# Shaping a nanobody against a DUF2958 protein

The target was a DUF2958 domain-containing protein from Sphingomonadales. Its binding site spanned several strands, a neighbouring helix and the surrounding loops.

Target sequence: MMNIRREVEARLKGFPLYSQEKLADPIVHCKLFHAYGSATWYLTEFDGQDIAFGYVTGMVADEWGYVAISELEALRIAKTIPRIECDVHFRPIIFSKLRIQEGF

Starting nanobody: QVQLVESGGGLVQPGGSLRLSCAASGSNFKYRAMGWYRQAPGKQRELVAHIITERSIKYADSVKGRFTISRDNAKNTVYLQMNSLKPEDTAVYYCNERRFPGGPSLLNPNEPSESWGQGTQVTVSS

Computed backbone of the complex, before any changes:
Amino acid sequence: MMNIRREVEARLKGFPLYSQEKLADPIVHCKLFHAYGSATWYLTEFDGQDIAFGYVTGMVADEWGYVAISELEALRIAKTIPRIECDVHFRPIIFSKLRIQEGF
Amino acid sequence: QVQLVESGGGLVQPGGSLRLSCAASGSNFKYRAMGWYRQAPGKQRELVAHIITERSIKYADSVKGRFTISRDNAKNTVYLQMNSLKPEDTAVYYCNERRFPGGPSLLNPNEPSESWGQGTQVTVSS
Repeated sequence: MMNIRREVEARLKGFPLYSQEKLADPIVHCKLFHAYGSATWYLTEFDGQDIAFGYVTGMVADEWGYVAISELEALRIAKTIPRIECDVHFRPIIFSKLRIQEGF
Repeated sequence: QVQLVESGGGLVQPGGSLRLSCAASGSNFKYRAMGWYRQAPGKQRELVAHIITERSIKYADSVKGRFTISRDNAKNTVYLQMNSLKPEDTAVYYCNERRFPGGPSLLNPNEPSESWGQGTQVTVSS
């Protein structure tokens, strides 16, 4: 069973909240996705405890926003199967190239 | 519906201090980014301080070193400690909150994503 918290911690180490806010083209380090839906989180920053920042697609609107990792971890099917998974093959990429790669 | 109530404003001499408080109603306060903004007469509202967590805080350059933002999630309250006040700090100070728009809570669109308080006047005058 994949642990998104450990992946987020590892992939976003050294990139605290606000750390990329002045960059026109921030680096995306982590991709989380809803395994049973369309929501996807392209994360650039993490506070080391619970709050990440990134670009969210596949929900009401595509937009930059904050997300609590604990909130994502709580999304379960049958109380055991996580709805949100980390793309373990995702490699760091600047946001402008990510848009082309993912088609959003 | 979330309501924000500011308090602690008033008249103070240059070099003085004030502590503003903003009490938020509702649930899930820890999932809301909080900020203090100010607006002087004839000027646009500007960010003063922003807090996401106690370790993720941002200040306007004009207040760095003088103002401190903090939050108490158990009391649903955010504070602004203002020291070494100057006449140019004179403004109406507004509390702002935004729920985390990138999280699953956006799947409930009936709740507003941003809320403002009514403001509290701070006047710094000799």

The target's strands presented Trp41, Ile51, Val56, Tyr66 and Val67 along with acidic Glu63. Its helix supplied Glu71, and its loops added Leu17, Tyr18, Glu21 and Met59. Numbering runs sequentially along each chain, without an antibody scheme.

All structures and outcomes here came from computed predictions, and none was measured. Each candidate was compared with the parent sequence, meaning the best design up to that point, and its changes were carried forward only where stated.

## Candidate 1: His50 to Phe, Thr53 to Trp

In the binder's CDR2 loop, His50 hydrogen-bonded to target Tyr18, while Thr53 grazed target Asp47 and Ile51. With both changes in place, the binder was predicted to underperform the parent sequence. No reliable pose emerged, so a lost hydrogen bond and crowding by tryptophan both remained possible causes.

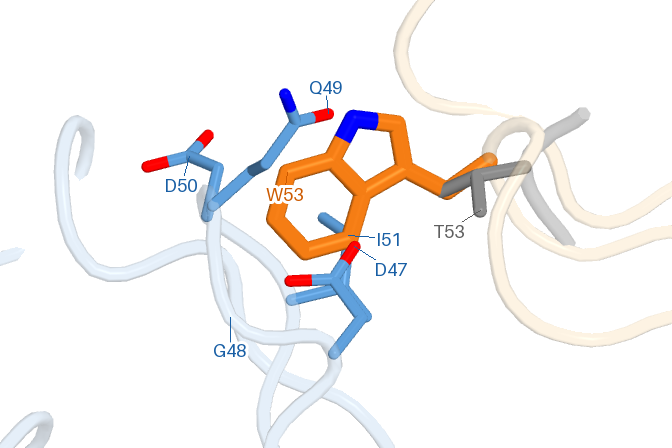
Thr53 to Trp overlaid on the parent pose near target Asp47 and Ile51, with the old side chain gray, the new one orange and target residues blue. Only one of the repeated predictions is pictured each time, with dashes for its possible hydrogen bonds; the text follows the consensus of the predictions, so the two can differ.

## Candidate 2: Pro104 to Met

Pro104, in CDR3, rested against target Glu71. The change was binding-neutral in the prediction. Met104 made a backbone hydrogen bond to that glutamate, and binder Pro101 and Ser113 gained bonds to target Trp41 and Glu63, but the extra contacts brought no clear benefit.

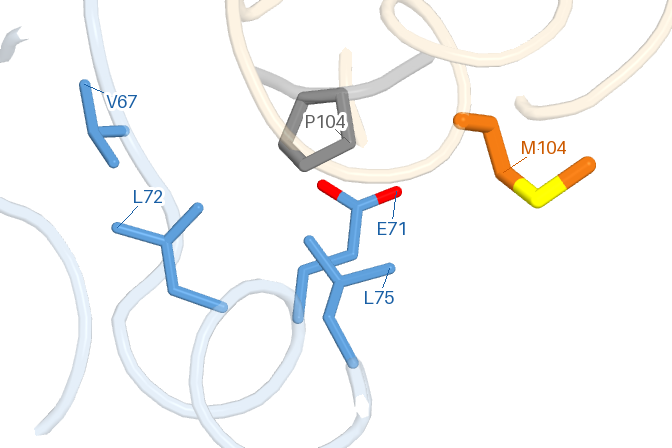
Pro104 to Met beside target Val67, Glu71, Leu72 and Leu75.

## Candidate 3: Arg55 to Gly

Arg55 of CDR2 hydrogen-bonded to target Gln49. Here glycine lowered predicted binding, and the binder could not be placed with confidence. Removing the side chain probably cost that bond and may have loosened the loop.

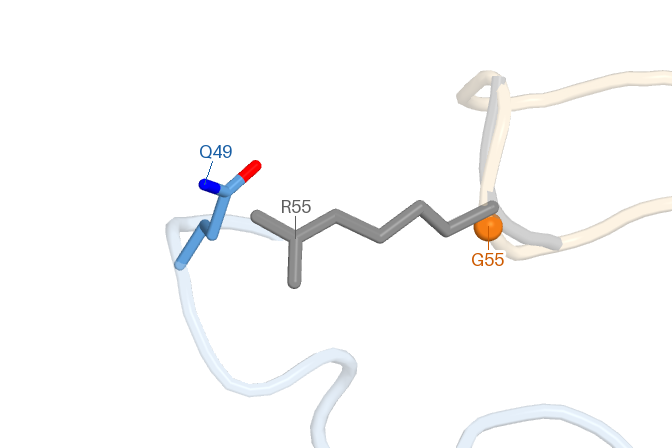
Arg55 to Gly overlaid on the parent pose near target Gln49.

## Candidate 4: Ile52 to Arg, Ser105 to Ala

Ile52 of CDR2 nestled among target Leu17, Tyr18 and Tyr66, whereas Ser105 of CDR3 had no consistent partner. With these changes, the binder was expected to fall short of the parent sequence. Its pose was uncertain. A long, charged arginine plausibly suited that hydrophobic patch poorly, though it was never tested alone.

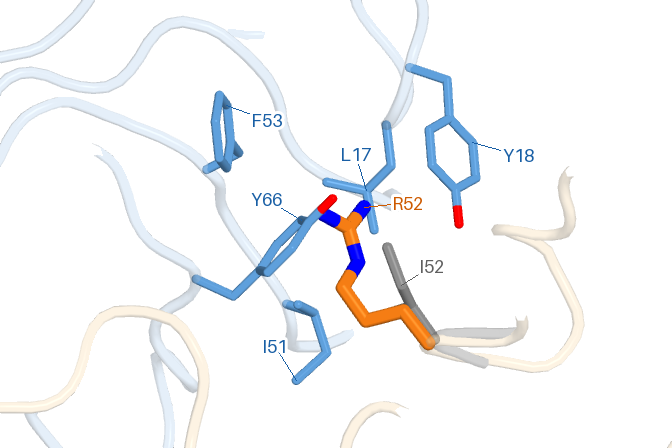
Ile52 to Arg overlaid on the parent pose among target Leu17, Tyr18 and Tyr66.

## Candidate 5: Ile57 to Tyr, Phe100 to Trp

Ile57 of CDR2 only brushed target Tyr18, while Phe100 of CDR3 lay against target Ile51, Tyr66 and Val67. The pair was computed to be binding-neutral. Tyr57 stayed peripheral, and Trp100 kept the old contacts while reaching target Ala68, suggesting that this combination could accommodate a larger ring.

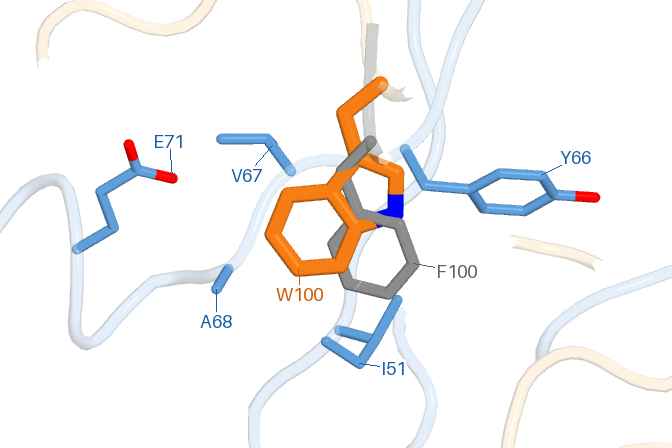
Phe100 to Trp against target Ile51, Tyr66, Val67 and Ala68.

## Candidate 6: Phe100 to Arg, Gly102 to Ser

Phe100 covered the hydrophobic strand surface, and the backbone of Gly102 hydrogen-bonded to target Trp41 and Tyr66. Here the changes reduced predicted binding, leaving no dependable pose. Charge on a nonpolar surface could have been responsible, as could a side chain added where the backbones met.

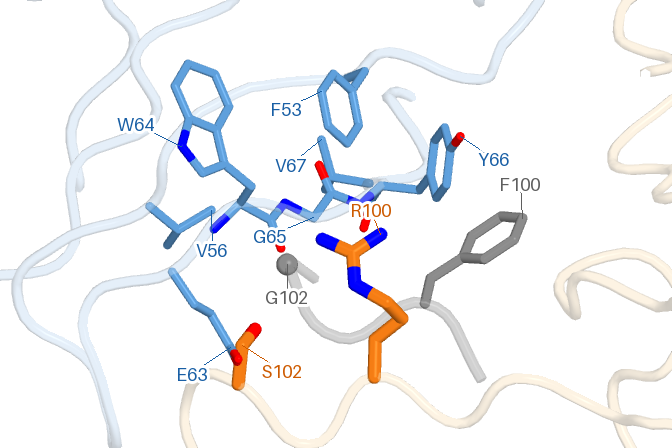
Phe100 to Arg and Gly102 to Ser overlaid on the parent pose near target Gly65, Tyr66 and Val67.

## Candidate 7: Ile52 to Val, Ser56 to Thr, Pro104 to Ala

Ile52 touched target Leu17, Tyr18 and Tyr66, Ser56 touched target Leu17, and Pro104 met target Glu71. With all three changes, the binder was predicted to outbind the parent sequence, and it became the new parent.

Val52 kept only the Tyr66 contact, Thr56 spanned Leu17 and Tyr18, and the Ala104 backbone bonded to Glu71. Binder His50 lost its bond to target Tyr18. Repacking in CDR2 may have helped, as may the backbone NH that proline lacks, but no single change could be credited.

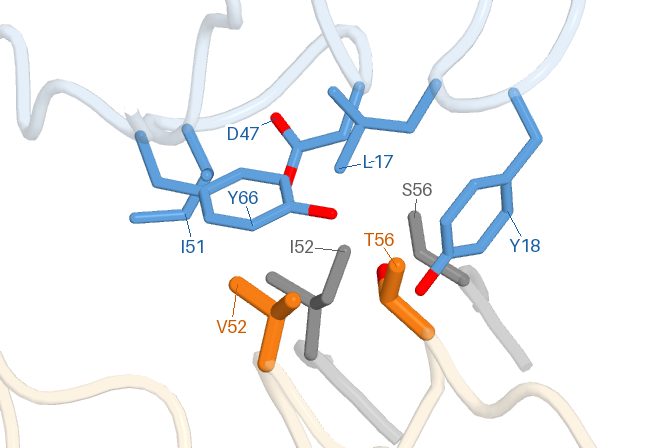
Ile52 to Val and Ser56 to Thr near target Leu17, Tyr18 and Tyr66.

## Candidate 8: Pro101 to Lys

Pro101 of CDR3 sat over target Val56 and Gly65, with a backbone hydrogen bond to target Trp41. Lysine was a large gain for predicted binding and was carried forward.

Lys101 kept those contacts, formed a salt bridge with target Glu63 and bonded backbone to backbone with target Tyr66. It probably suited this spot in several ways: its aliphatic stem could cover the strand, its charged tip could meet the acid, and its backbone could donate a hydrogen bond.

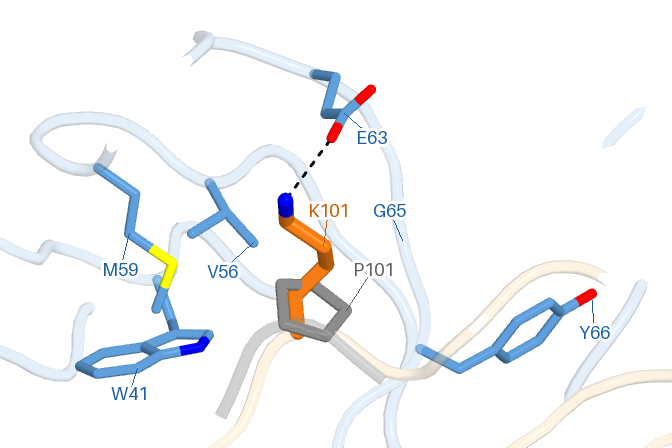
Pro101 to Lys among target Trp41, Val56, Glu63 and Tyr66.

## Candidate 9: Lys101 to Ile, Ala104 to Lys

Lys101 paired with target Glu63, and the Ala104 backbone bonded to target Glu71. Here the changes lowered modelled binding. Ile101 kept the backbone bond to target Tyr66 but lost the salt bridge and the bond to target Trp41, while Lys104 hardly reached Glu71. Hydrophobic contact apparently could not make up for the missing polar interactions.

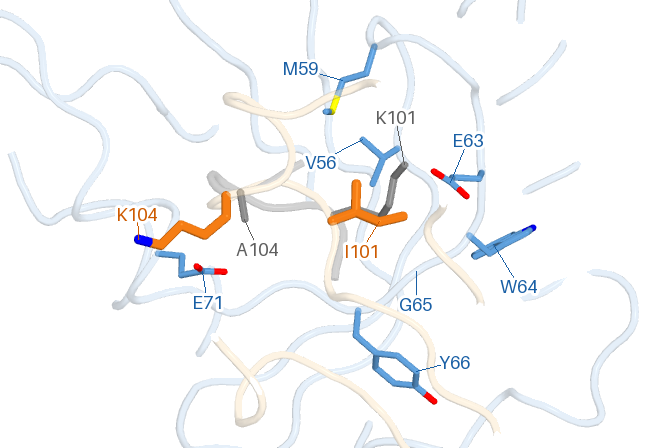
Lys101 to Ile and Ala104 to Lys near target Glu63, Tyr66 and Glu71.

## Candidate 10: Lys101 to Ile, Ser113 to Ala

Both original CDR3 residues engaged target Glu63, Lys101 by a salt bridge and Ser113 by a hydrogen bond. With both replaced, the binder was predicted to fall far below the parent sequence. Ile101 still lay against Glu63 and Ala113 skimmed it, but neither side chain could bond to it. Covering a carboxylate while removing its polar partners was probably costly.

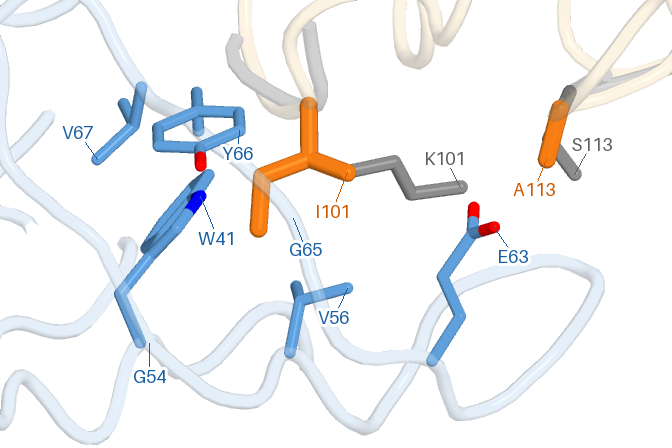
Lys101 to Ile and Ser113 to Ala near target Trp41, Val56 and Glu63.

## Candidate 11: Arg55 to Ala, Phe100 to Pro

Arg55 bonded to target Gln49, and Phe100 covered target Ile51, Tyr66 and Val67. The pair was a large loss for computed binding. Ala55 had no lasting contact and Pro100 only grazed the surface, so both were likely too short to do their predecessors' jobs.

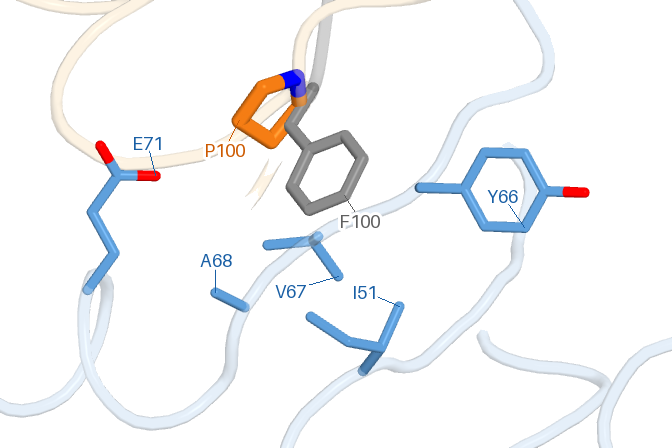
Phe100 to Pro near target Ile51, Tyr66 and Val67.

## Candidate 12: Phe100 to Trp

This time Phe100, still on target Ile51, Tyr66 and Val67, was changed alone. Here tryptophan sharply lowered predicted binding. It again added target Ala68, but binder Tyr31 and Thr53 lost their packing against target Glu71 and Ile51, respectively.

The contacts did not fully explain the contrast with candidate 5. The revised interface may have had less room for a larger ring, or Tyr57 may have compensated earlier.

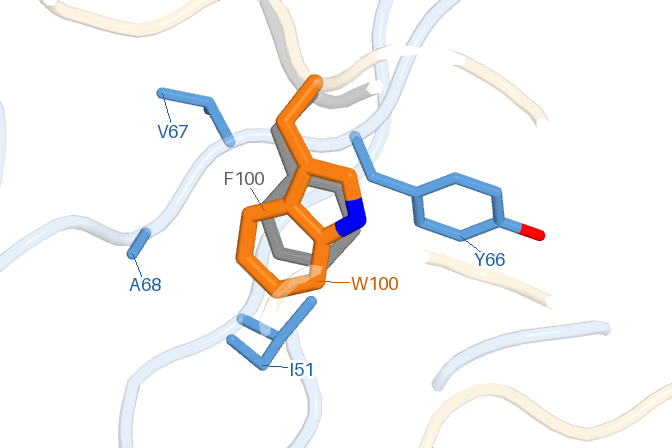
Phe100 to Trp beside target Ile51, Tyr66, Val67 and Ala68.

## Candidate 13: Ile57 to Gly, Phe100 to Met, Leu106 to Asn

Ile57 brushed target Tyr18, Phe100 occupied its usual patch, and Leu106 of CDR3 leaned on target Trp41 and Met59. With these changes, the binder was expected to trail the parent sequence by a wide margin.

Met100 reached the same patch, but Asn106 lost Trp41. The pose shifted, and binder Ala33 and His50 came away from target Tyr66. Weaker hydrophobic anchoring or a more flexible CDR2 could have contributed.

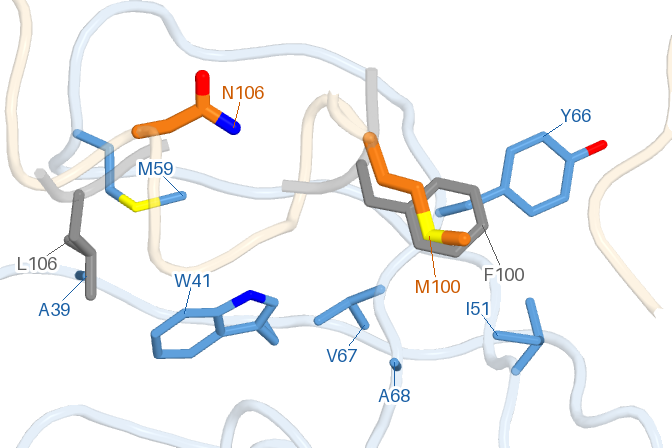
Phe100 to Met and Leu106 to Asn near target Trp41, Met59 and Tyr66.

## Candidate 14: Ile51 to Tyr, Arg55 to Phe, Phe100 to Leu

The binder's own Ile51, in CDR2, lightly touched target Tyr18. Arg55 bonded to target Gln49, and Phe100 lay on the target's strands. The trio was a major predicted loss for binding. Without a trustworthy pose the cause stayed unclear, although both a hydrogen-bond donor at 55 and the ring at 100 were gone.

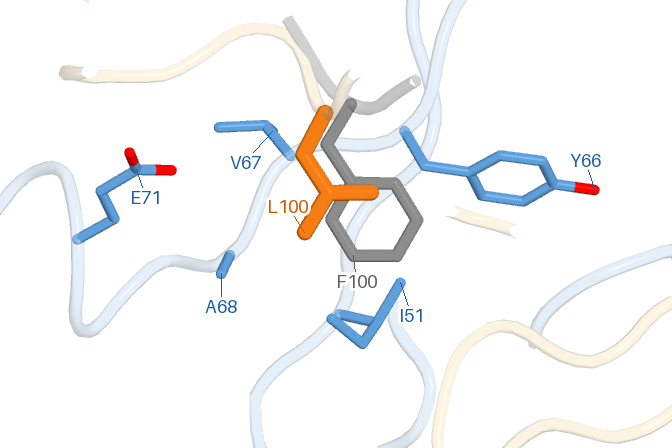
Phe100 to Leu near target Ile51, Tyr66 and Val67.

## Candidate 15: Thr56 to Arg

Thr56 of CDR2 sat against target Leu17 and Tyr18. Here arginine weakened modelled binding. It kept Leu17 and gained a salt bridge and a hydrogen bond with target Asp47, but gave up Tyr18. The ion pair perhaps could not repay the lost packing and the cost of ordering a long side chain.

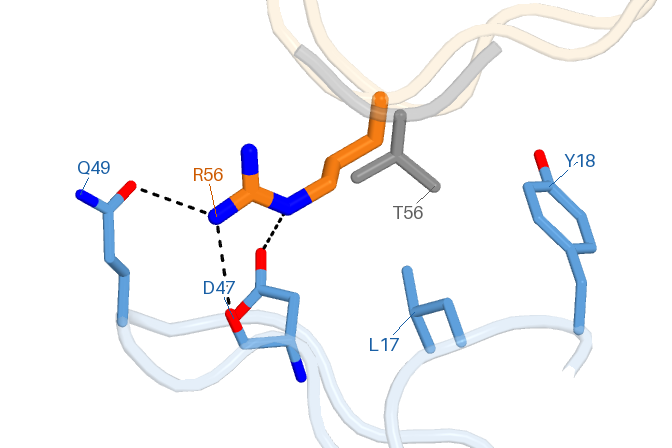
Thr56 to Arg among target Leu17, Tyr18 and Asp47.

## Candidate 16: Tyr31 to Phe, Phe100 to His, Ala104 to Val

Tyr31 of CDR1 touched target Ala68 and Glu71, Phe100 covered target Ile51, Tyr66 and Val67, and Ala104 bonded to target Glu71. With all three changed, the binder was predicted to do far worse than the parent sequence. Phe31 and Val104 preserved their contacts, whereas His100 lost Ile51. That made the smaller, more polar ring a plausible but unproven cause.

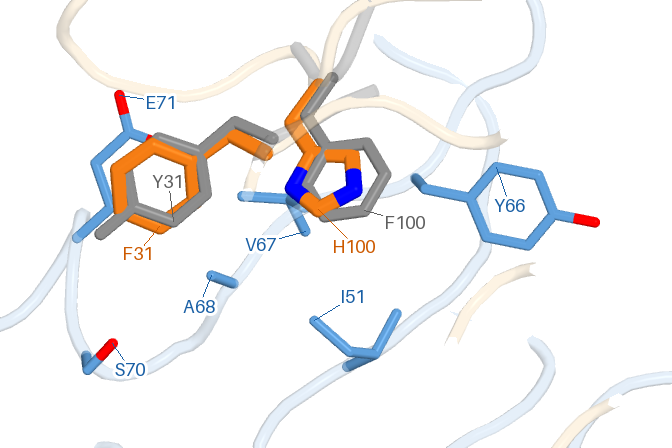
Phe100 to His and Tyr31 to Phe near target Ile51, Tyr66, Ala68 and Glu71.

## Candidate 17: Gly103 to Tyr

Gly103 of CDR3 made a backbone hydrogen bond to target Glu71. Tyrosine was neutral for predicted binding. It kept the bond and added packing against target Glu71 and Leu75, suggesting room for a side chain but little reward for bulk.

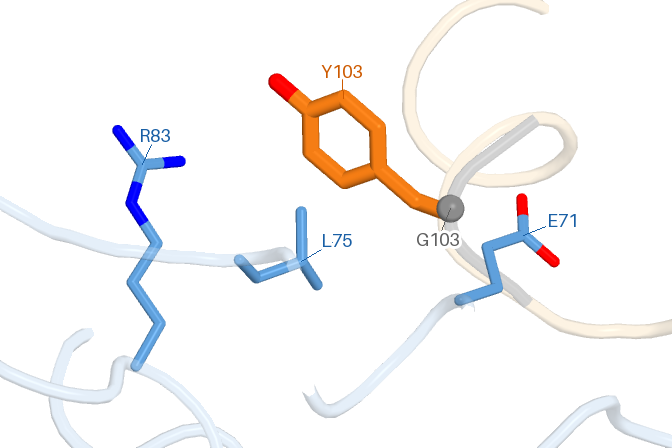
Gly103 to Tyr beside target Glu71, Leu75 and Arg83.

## Candidate 18: Ala104 to Pro

This change restored the starting residue where the Ala104 backbone bonded to target Glu71. Here proline kept computed binding steady. Binder positions 103 and 104 both lost their bonds to Glu71, while Leu106 gained contact with target Leu75. Those bonds seemed dispensable, or were offset by the new packing.

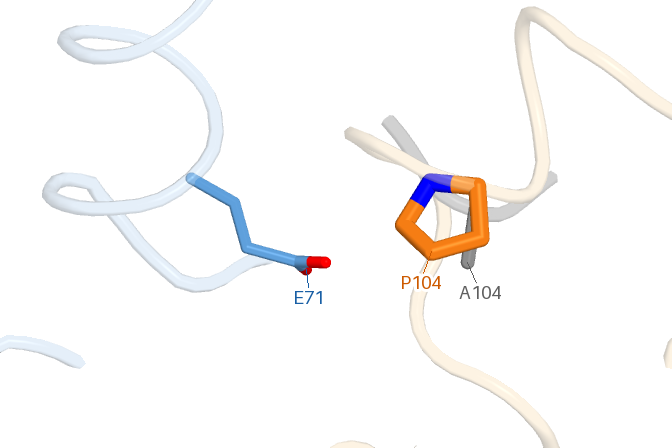
Ala104 to Pro beside target Glu71.

## Candidate 19: Thr56 to Ser, Gly103 to Asn

Thr56 touched target Leu17 and Tyr18, and the Gly103 backbone bonded to target Glu71. With both changes, the binder was predicted to outbind the parent sequence, and both were kept.

Ser56 retained Leu17 and made a backbone hydrogen bond to Tyr18. Asn103 held its backbone bond while settling against target Glu71 and Leu75. Tyrosine had made the same contacts without benefit, so the gain may have come from serine, from asparagine's smaller polar side chain, or from both.

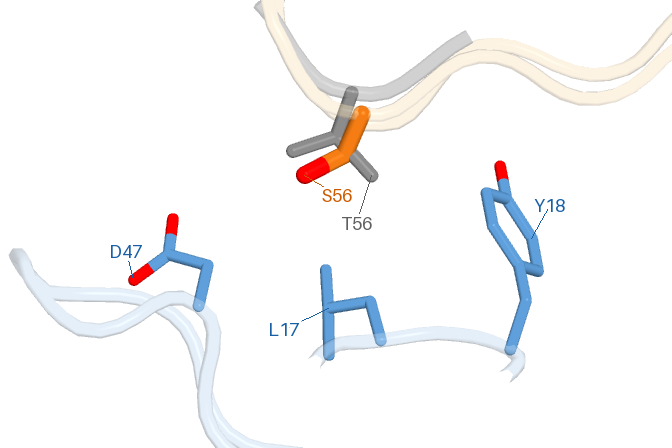
Thr56 to Ser near target Leu17, Tyr18 and Asp47.

## The resulting design

Candidate 19 was the best overall, with a confidently modelled interface and far better predicted binding than the start. It carried Ile52 to Val, Pro101 to Lys, Gly103 to Asn and Pro104 to Ala, while position 56 had returned to serine.

Final sequence: QVQLVESGGGLVQPGGSLRLSCAASGSNFKYRAMGWYRQAPGKQRELVAHIVTERSIKYADSVKGRFTISRDNAKNTVYLQMNSLKPEDTAVYYCNERRFKGNASLLNPNEPSESWGQGTQVTVSS

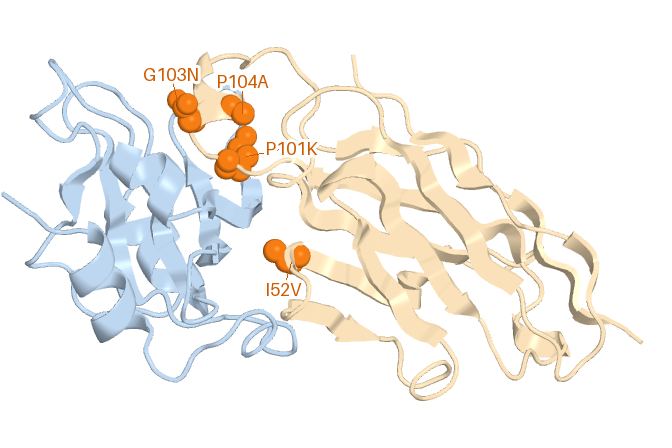
The whole final complex, with the target pale blue, the binder pale orange and side chains that differ from the start as orange spheres.

## What this target wants from a binder

The predictions favored a CDR3 anchored by Phe100 on target Ile51, Tyr66 and Val67, and by Lys101 reaching target Glu63. Lysine there was the only change to give a gain on its own. Binder Ser113 offered that acid another polar partner, and Leu106 covered target Trp41 and Met59. Binder positions 103 and 104, facing the helix, were more permissive.

In CDR2, the favored design had compact residues at 52 and 56 beside target Leu17, with His50 bonding to target Tyr18 and Lys58 pairing with target Glu21.

The predictions argued against arginine at binder position 56, glycine at 55 and combinations that put arginine at 52 or stripped target Glu63 of its polar partners. They also favored leaving Phe100 alone: once Lys101 was present, every candidate that replaced it fared far worse.